# Shaping a three-helix minibinder against a Mobiluncus methyltransferase

How can a small protein cover oily side chains without stranding the charges and backbone groups that lie among them? That was the problem posed by this site on methylated-DNA--[protein]-cysteine S-methyltransferase, a DNA repair protein from Mobiluncus. Nothing was measured: every structure and outcome here is a computational prediction.

Target sequence: MFEPFASALEDWEVGDQNAWRYQLDLLYPLDSDFRESVREALLRTRRGEVISYASLARRIREPKAVRAAASACATNPIALVVPCHRVVPSASAPQFSEVKVAVLEEVKELGSEAQQFVAKPRRKIPKRTLRLAAERLQLVDLGEYAYGSKLKRALVEFELAWKISDTAKRAAKR

Starting binder, 66 residues: SDEERARLRKEQGELLLQIFDALRKGNKEEAEKALEEYKRVLRRYLEVYFGSPEIAESIIKVLFGQ

Computed backbone of the complex, before any changes:
């Protein structure tokens, strides 16, 4: 059996697993109040959501501390569990939102034909679903990432693909 | 040390990509192999980041159930 972390990866629930939040807080005794606030704000984001660095700073009630919030993201010691991949440049967040709304509406309009985008057994996202997410996001600049921009793009695309699959499943049942 | 931390983060990113690709393909054996290597690299990174093998090991236990 996979360990808890590997199981969360298979379910693609990393970052939505609040149980680790409490244990991480116990293990970060030297973290600053600011860095803790950033971590908590990131843990409240959901799969398929992105926010800007400016929005992150506002969410922690430090709207002038955008560079400090970005630094806290860049020095995040635990990728995926603390989902700093969901933070993008300010111009990119509305572009992502527009792409997401549009592609989910397209999928809803397919009705039973949306079945082609539904995740298969063992949480296997179809290649066409991943391709659709990637194609719709290709012109959105997701920005840099301390763990590599290629990984960031893969994570953001994969999370959108899961949203497409969830929407497709509901649409196909109609 | 800044360079070492950056290198270890990049190495983690490459391993995480391998894990996700293997999971998407349903290749559990490949995913498990990449995960073990990821665990080793993450442990070294956390040792450097916190300056404490003890803190690093505690975090590894929380994440991986040991």
């Amino acid at each position: 059996m996979f360990e808890p972390f590997a199981s969360a990866l298979e379910d693609w629930e990393v970052g939505d697993q609040n149980a680790w939040r409490y244990q991480l807080d116990l293990l970060y005794p030297l973290d600053s109040d600011f860095r803790e606030s950033v971590r908590e704000a990131l843990l409240r984001t959901r799969r398929g959501e992105v926010i800007s660095y400016a929005s992150l700073a506002r969410r922690i009630r430090e709207p002038k501390a955008v560079r400090a919030a970005a630094s806290a993201c860049a020095t995040n010691p635990i990728a995926l569990v603390v989902p700093c991949h969901r933070v993008v440049p300010s111009a990119s967040a509305p572009q992502f939102s527009e792409v997401k709304v549009a592609v989910l509406e397209e999928v809803k309009e397919l009705g039973s034909e949306a079945q082609q985008f539904v995740a298969k057994p063992r949480r296997k996202i179809p290649k066409r679903t991943l391709r659709l997410a990637a194609e719709r996001l290709q012109l959105v600049d997701l920005g840099e990432y301390a763990y590599g921009s290629k990984l960031k793009r893969a994570l953001v695309e994969f999370e959108l693909a899961w949203k497409i699959s969830d929407t497709a499943k509901r649409a196909a049942k109609r | 040390s800044d360079e070492e931390r950056a290198r270890l983060r990049k190495e983690q990113g490459e391993l995480l990509l391998q894990i996700f690709d293997a999971l998407r393909k349903g290749n559990k054996e490949e995913a498990e192999k990449a995960l073990e290597e990821y665990k080793r690299v993450l442990r070294r990174y956390l040792e450097v980041y916190f300056g404490s093998p003890e803190i690093a090991e505690s975090i590894i236990k929380v994440l991986f159930g040991q």

At the start, binder helix 1 set L16, L17 and F20 against a hydrophobic patch that included target L9, W12, L80 and L151. Helix 2 reached target F5 and the loop around P77, while helix 3 lay along target F5, Q23 and L27. Each variant was made from the best design so far, and all changes refer to the binder.

## The edges of the interface

Compared with the starting design, I55R/L63R was predicted to bind better, and it was carried forward. Binder I55 had made no steady contact, whereas R55 hydrogen-bonded to the backbone of target L26 and rested on P29 and L30. Binder L63 had made a backbone hydrogen bond with target F5; R63 instead packed against target F5, Q23 and I78 and hydrogen-bonded to Q23. Arginine's greasy stem and polar tip may suit such mixed surfaces, though neither change was tested alone.

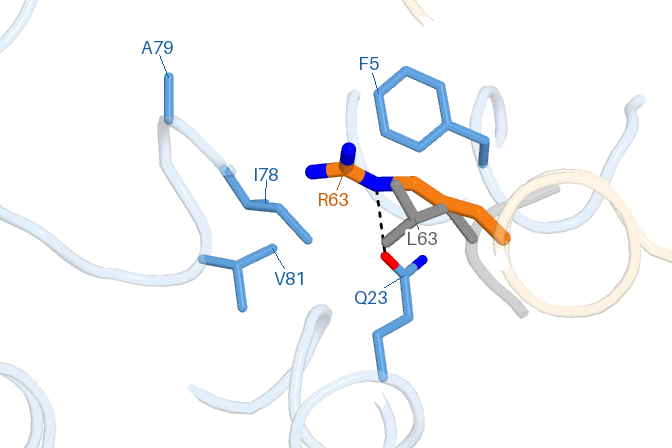
L63R beside target F5, Q23 and I78, with the old side chain gray, the new one orange and target residues blue. Here and below, any dashes link polar atoms that lie close in one sampled model; some don't hold up in repeat predictions, and the text doesn't count them.

Under L23K/Y45H, the modelled interaction was favoured, and both changes were kept. Binder L23 had leaned on target E10, while K23 only grazed target A6. Binder H45 packed on target P77, as the tyrosine had. No new bond explained the gain, although lysine is plausibly a better neighbour than leucine for an acidic surface.

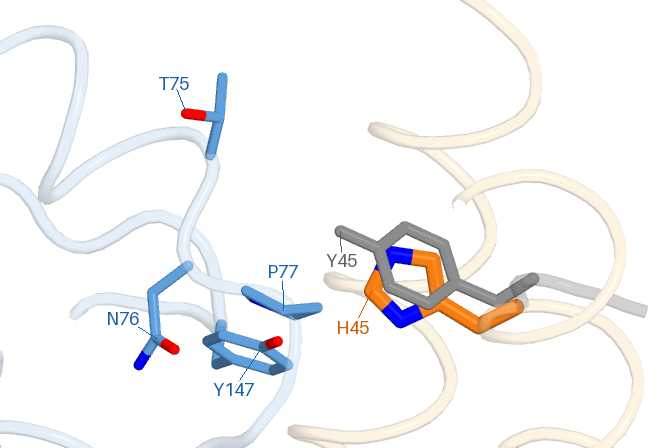
Y45H with target T75, N76, P77 and Y147.

The A31F/E32R variant was a keeper, expected to bind better still. Neither helix 2 position had held a steady contact; afterwards F31 brushed target A6 and L9, and R32 still had none. The clearer difference was at binder K23, which now packed on target L9 and formed a salt bridge with E13. The benefit may therefore have been indirect.

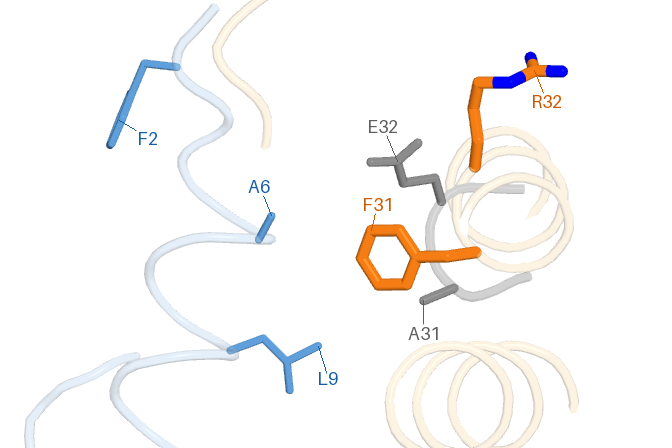
A31F and E32R near target F2, A6 and L9.

## Helices 1 and 3 and their neighbours

Once L16R/R55Y was made, the predicted interaction was severely undermined. Binder L16 had packed on target L151, and R55 had by now been donating hydrogen bonds to the backbone of target Y28 and P29. The variant could not be placed reliably, so its contacts were unknown. Putting a charge into the hydrophobic patch was a likely cost, but the tyrosine could have contributed.

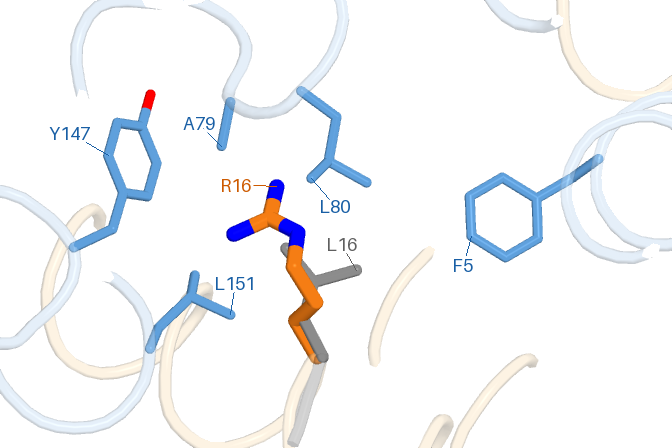
L16R, laid onto the earlier design's pose, with target F5, L80, Y147 and L151.

Against the best design so far, L46D/R63K was computed to bind far worse. The binder shifted: position 46 went from the fringe of target P77 and I78 to M1, and position 63 left target F5 and Q23 for D25. Aspartate in place of a leucine may have disturbed the helical bundle or its fit to that nonpolar loop.

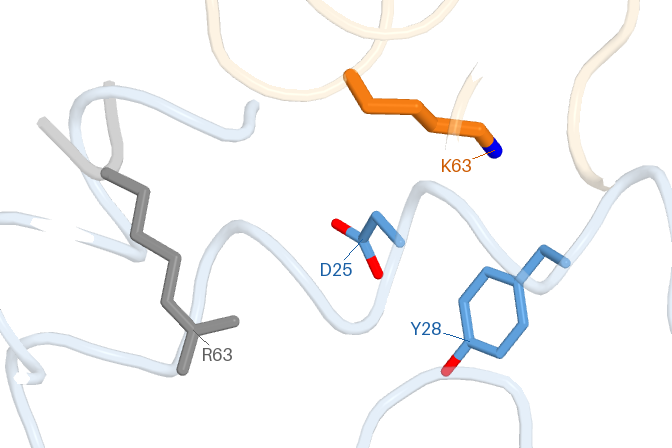
R63K near target D25 and Y28, with the old binder laid onto the new pose.

With K10A/I19H/K23N/R63V, binding was disfavoured in the model. Binder A10 lost most of the lysine's reach to target A146 and G148, and H19 lay on target L9 where I19 had lain on F5. Binder N23 traded salt bridges with target E10 and E13 for a hydrogen bond to E13. Binder V63 still touched target F5, but lost the backbone bond to it and the contact with Q23. Any of these losses could have mattered.

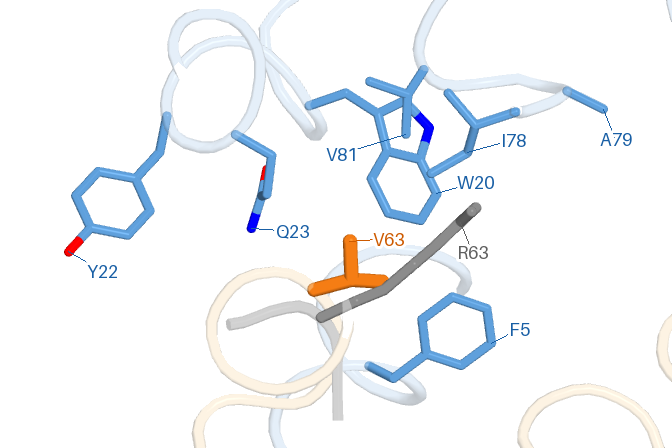
R63V among target F5, W20, Q23 and I78.

The R9K/Q12H/E14H/F20T variant was dropped, with far weaker predicted binding and no trustworthy placement. Binder R9 had hydrogen-bonded to the backbone of target A74 and packed on A146 and Y147; binder Q12 had also rested on that tyrosine, and E14 had skimmed it. Binder F20 had covered target L9, W12 and L151, a span that small, polar threonine could hardly fill.

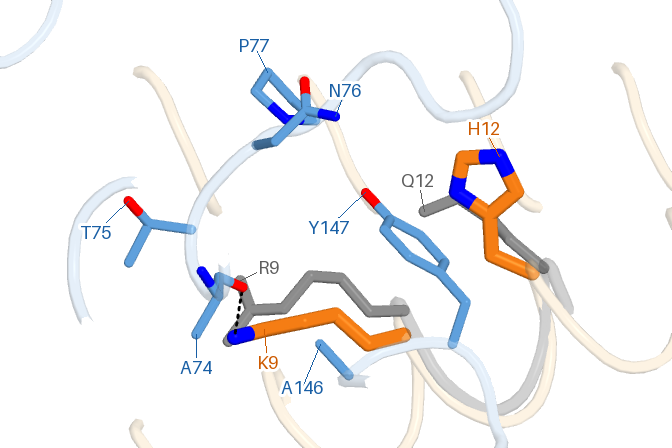
R9K and Q12H with target A74, T75, A146 and Y147.

After R9E/F20Y/R55N/V62N, the modelled interaction was again greatly weakened. Binder E9 stayed on target A146 and Y147, but a carboxylate cannot donate the hydrogen bond that arginine gave to A74. Binder Y20 left the hydrophobic patch for target F158, perhaps because its hydroxyl was costly to bury. Binder N55 made no steady contact, and N62 moved from target Q23 and L26 to Y22.

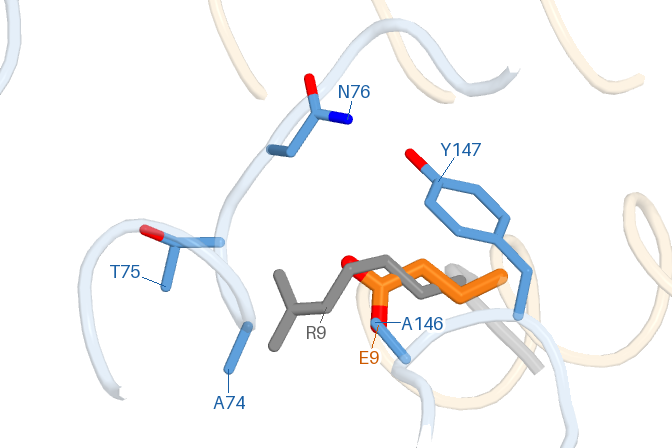
R9E with target A74, A146 and Y147.

## Around target P77 and along helix 3

Relative to the best design so far, L42F/F50W was predicted to be about equivalent, and it was not adopted. Binder position 42 remained at the margin of target I78. Binder W50 packed on target Y28 and P77, where F50 had only skirted L27, P29 and L30. Larger rings seemed to fit here, but the added contact brought no clear benefit.

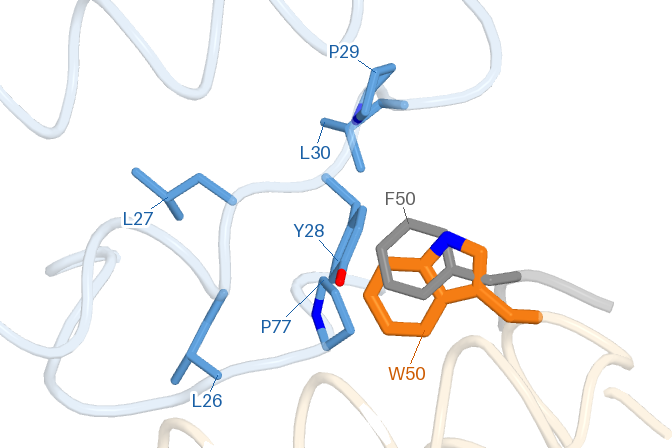
F50W with target L27, Y28, P29, L30 and P77.

Under F31Y/H45Q, the computed interaction was disfavoured. Binder Y31 still grazed target A6 but no longer L9. Binder H45 had packed on target P77 and hydrogen-bonded to its backbone, whereas Q45 hardly reached it. A flat ring, whether histidine or the original tyrosine, may sit on proline better than a flexible amide does.

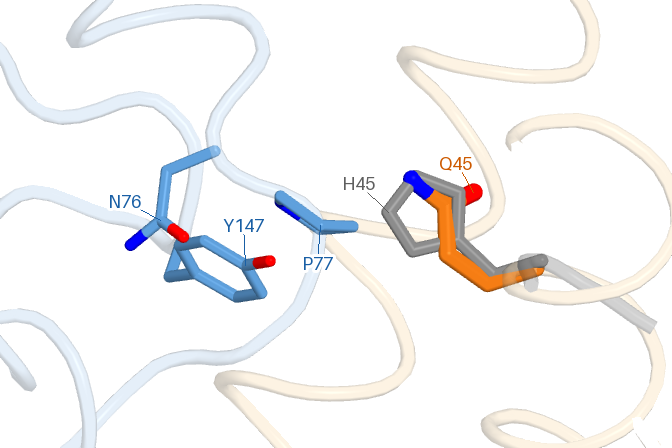
H45Q beside target N76, P77 and Y147.

The R55I/R63L variant gave no real gain or loss in predicted binding, so the arginines stayed. Binder I55 exchanged backbone hydrogen bonds for packing on target L30. Binder L63 kept the backbone bond with target F5 and packed on W20 and Q23. This reversed the first variant without giving back its gain, suggesting that the arginines mattered less once the other changes were present.

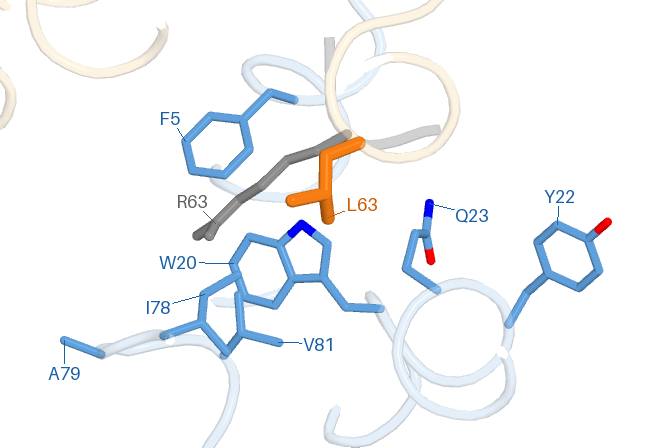
R63L among target F5, W20, Q23 and I78.

## Helix 1 and the flanking positions

Once L17I/F20V was introduced, predicted binding fell sharply. Binder I17 packed on target K150 and L151 just as leucine had, but V20 lost steady contact with target L9, W12 and L151. Binder K23 also lost its salt bridge to target E13, and R63 its backbone bond to F5. Position 20 was the likelier cause, which would mean that it needs size as well as hydrophobicity.

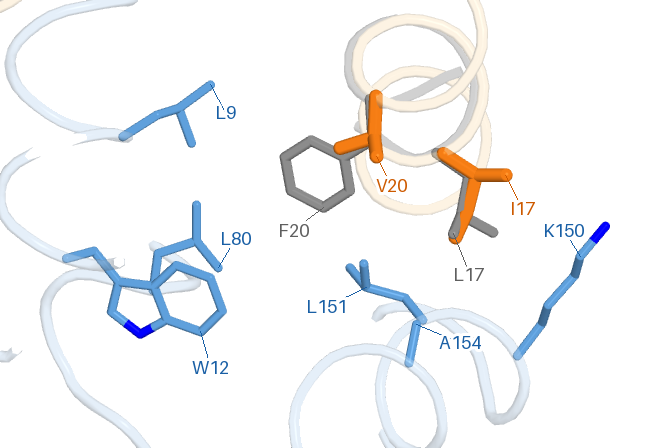
F20V and L17I with target L9, W12, L80, K150 and L151.

Compared with the best design so far, E14Q/L17R/I19T/R55K was modelled as far worse. Binder Q14 stayed marginal to target Y147. Binder R17 still packed on target K150 and L151, but brought a positive charge beside that lysine. Binder T19 lost target F5, and K55 swapped backbone bonds for packing on target L30. Since isoleucine had been tolerated at 55, the polar replacements at 17 and 19 were stronger suspects.

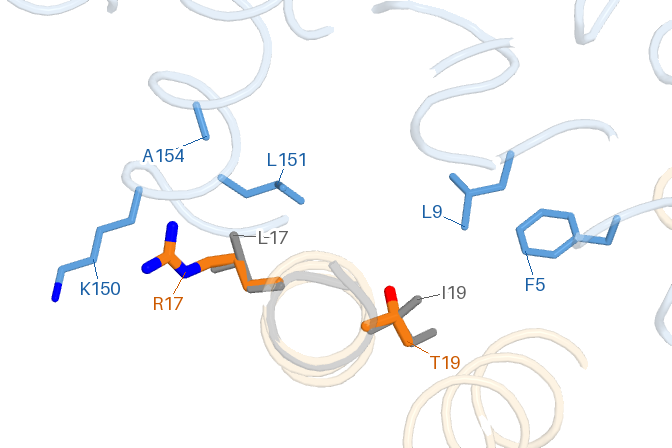
L17R and I19T with target F5, L9, K150 and L151.

With R24K/R55V, the expected interaction was essentially unaffected, and the variant was set aside. Neither side chain at binder position 24 held a steady contact. Binder V55 packed on target L30 instead of bonding to the backbone of Y28 and P29, further evidence that those bonds were dispensable.

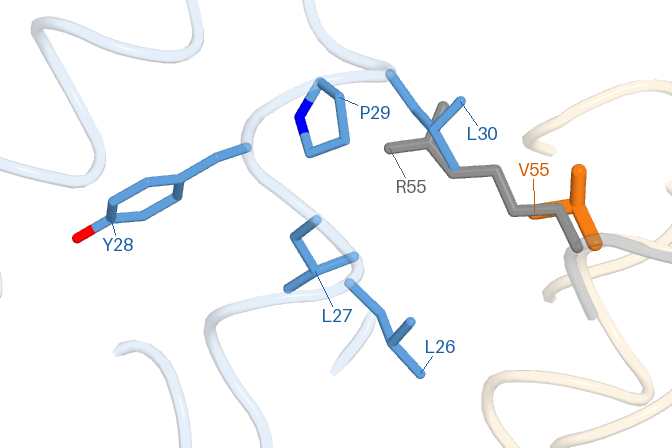
R55V beside target L26, Y28, P29 and L30.

The R9M/L16A/F31V/V62L variant was discarded, as it was predicted to bind worse. Binder M9 packed on target T75, A146 and Y147 but lost the hydrogen bond to A74. Binder A16 still met target L151, with less side chain to offer. Binder V31 lost its slight contact with target L9, and L62 kept target Q23 but not L26. Several small losses may have added up.

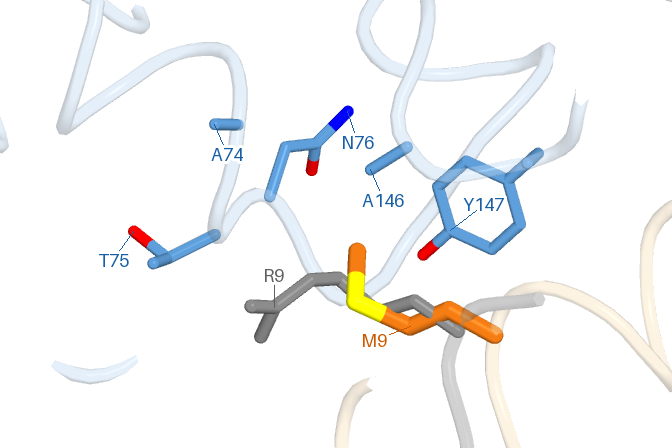
R9M with target A74, T75, A146 and Y147.

Once L17D/F20Y was made, the computed interaction was badly undermined. Binder D17 scarcely reached target K150 and L151, and formed no salt bridge with the lysine. Binder Y20 only brushed target W12 and E13. Both changes put polar groups where hydrocarbon had packed, and the patch probably could not repay the cost of stripping their water.

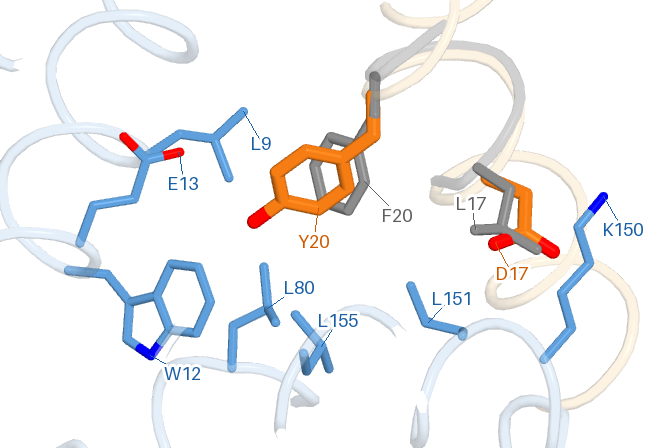
F20Y and L17D with target L9, W12, E13, K150 and L151.

## Helices 2 and 3

Against the best design so far, E14S/E36D/L42H/Y49F was predicted to bind better, and all four changes were carried forward. Binder positions 14 and 42 remained peripheral, and 36 still had no steady contact. Binder F49 packed on target R35 and P77, where Y49 had packed on L30 and P77. Elsewhere, binder R32 gained a salt bridge with target E3 and R63 a hydrogen bond to Q23, while H45 lost its bond to the P77 backbone. No single change could be credited.

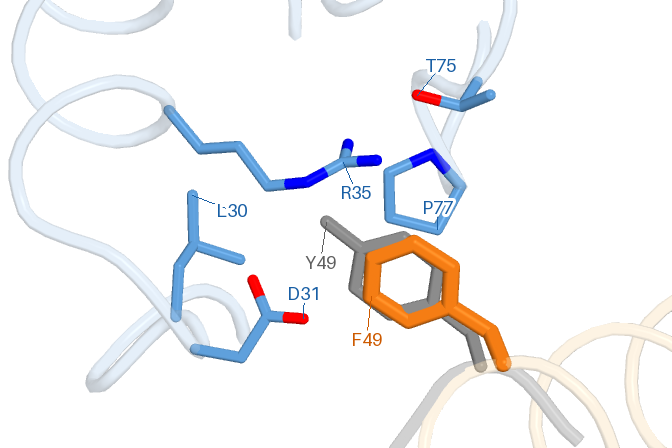
Y49F with target L30, D31, R35 and P77.

Under F31M/I59E, binding was strongly disfavoured in the model, and the binder shifted. Binder M31 lost the light contact with target A6 and L9, while E59, like I59, only grazed target L26. Binder F20 slipped off target L80, and K23 off L9. Such slight contacts at the changed positions did not explain so large a loss; the binder's own packing may have suffered.

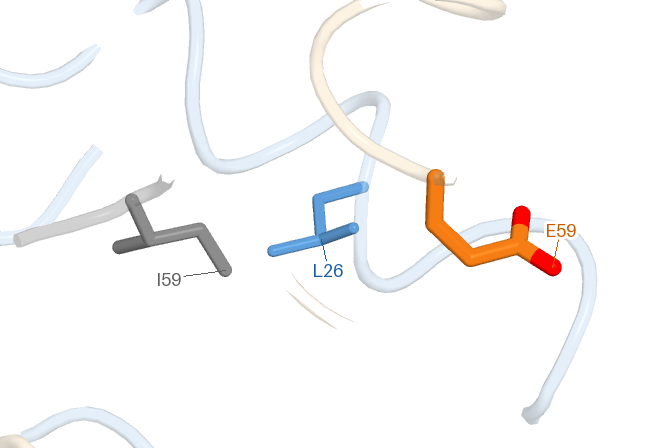
I59E near target L26, with the old binder laid onto the new pose.

## The whole interface

The best design overall carried E14S/L23K/A31F/E32R/E36D/L42H/Y45H/Y49F/I55R/L63R. It was predicted to bind far better than the start, with a confidently modelled interface.

Final binder: SDEERARLRKEQGSLLLQIFDAKRKGNKEEFRKALDEYKRVHRRHLEVFFGSPERAESIIKVRFGQ

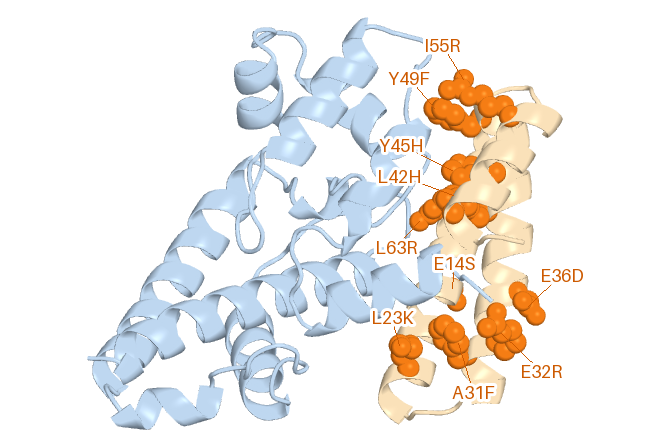
The final complex, with the target pale blue, the binder pale orange and side chains that differ from the start as orange spheres.

The predictions favoured a hydrophobic centre on helix 1: binder F20 against target L9, W12, L80, L151 and L155, supported by leucines at 16 and 17. Every variant that altered 17 or 20 fared far worse, although always with other changes present. Around that centre they favoured binder R9 bonding to the target A74 backbone, K10 and Q12 on target Y147, K23 pairing with target E10 and E13, and R32 with target E3.

The preferred design also set the rings of binder H45 and F49 on target P77, and gathered binder L35, Y38, R63 and F64 around target F5. Position 63 did well as arginine or leucine, and 55 as arginine, isoleucine or valine. On this modelled evidence, the things to avoid were smaller or more polar side chains at binder 16, 17, 19 and 20, loss of R9 or F31, and acids in place of L46 or I59.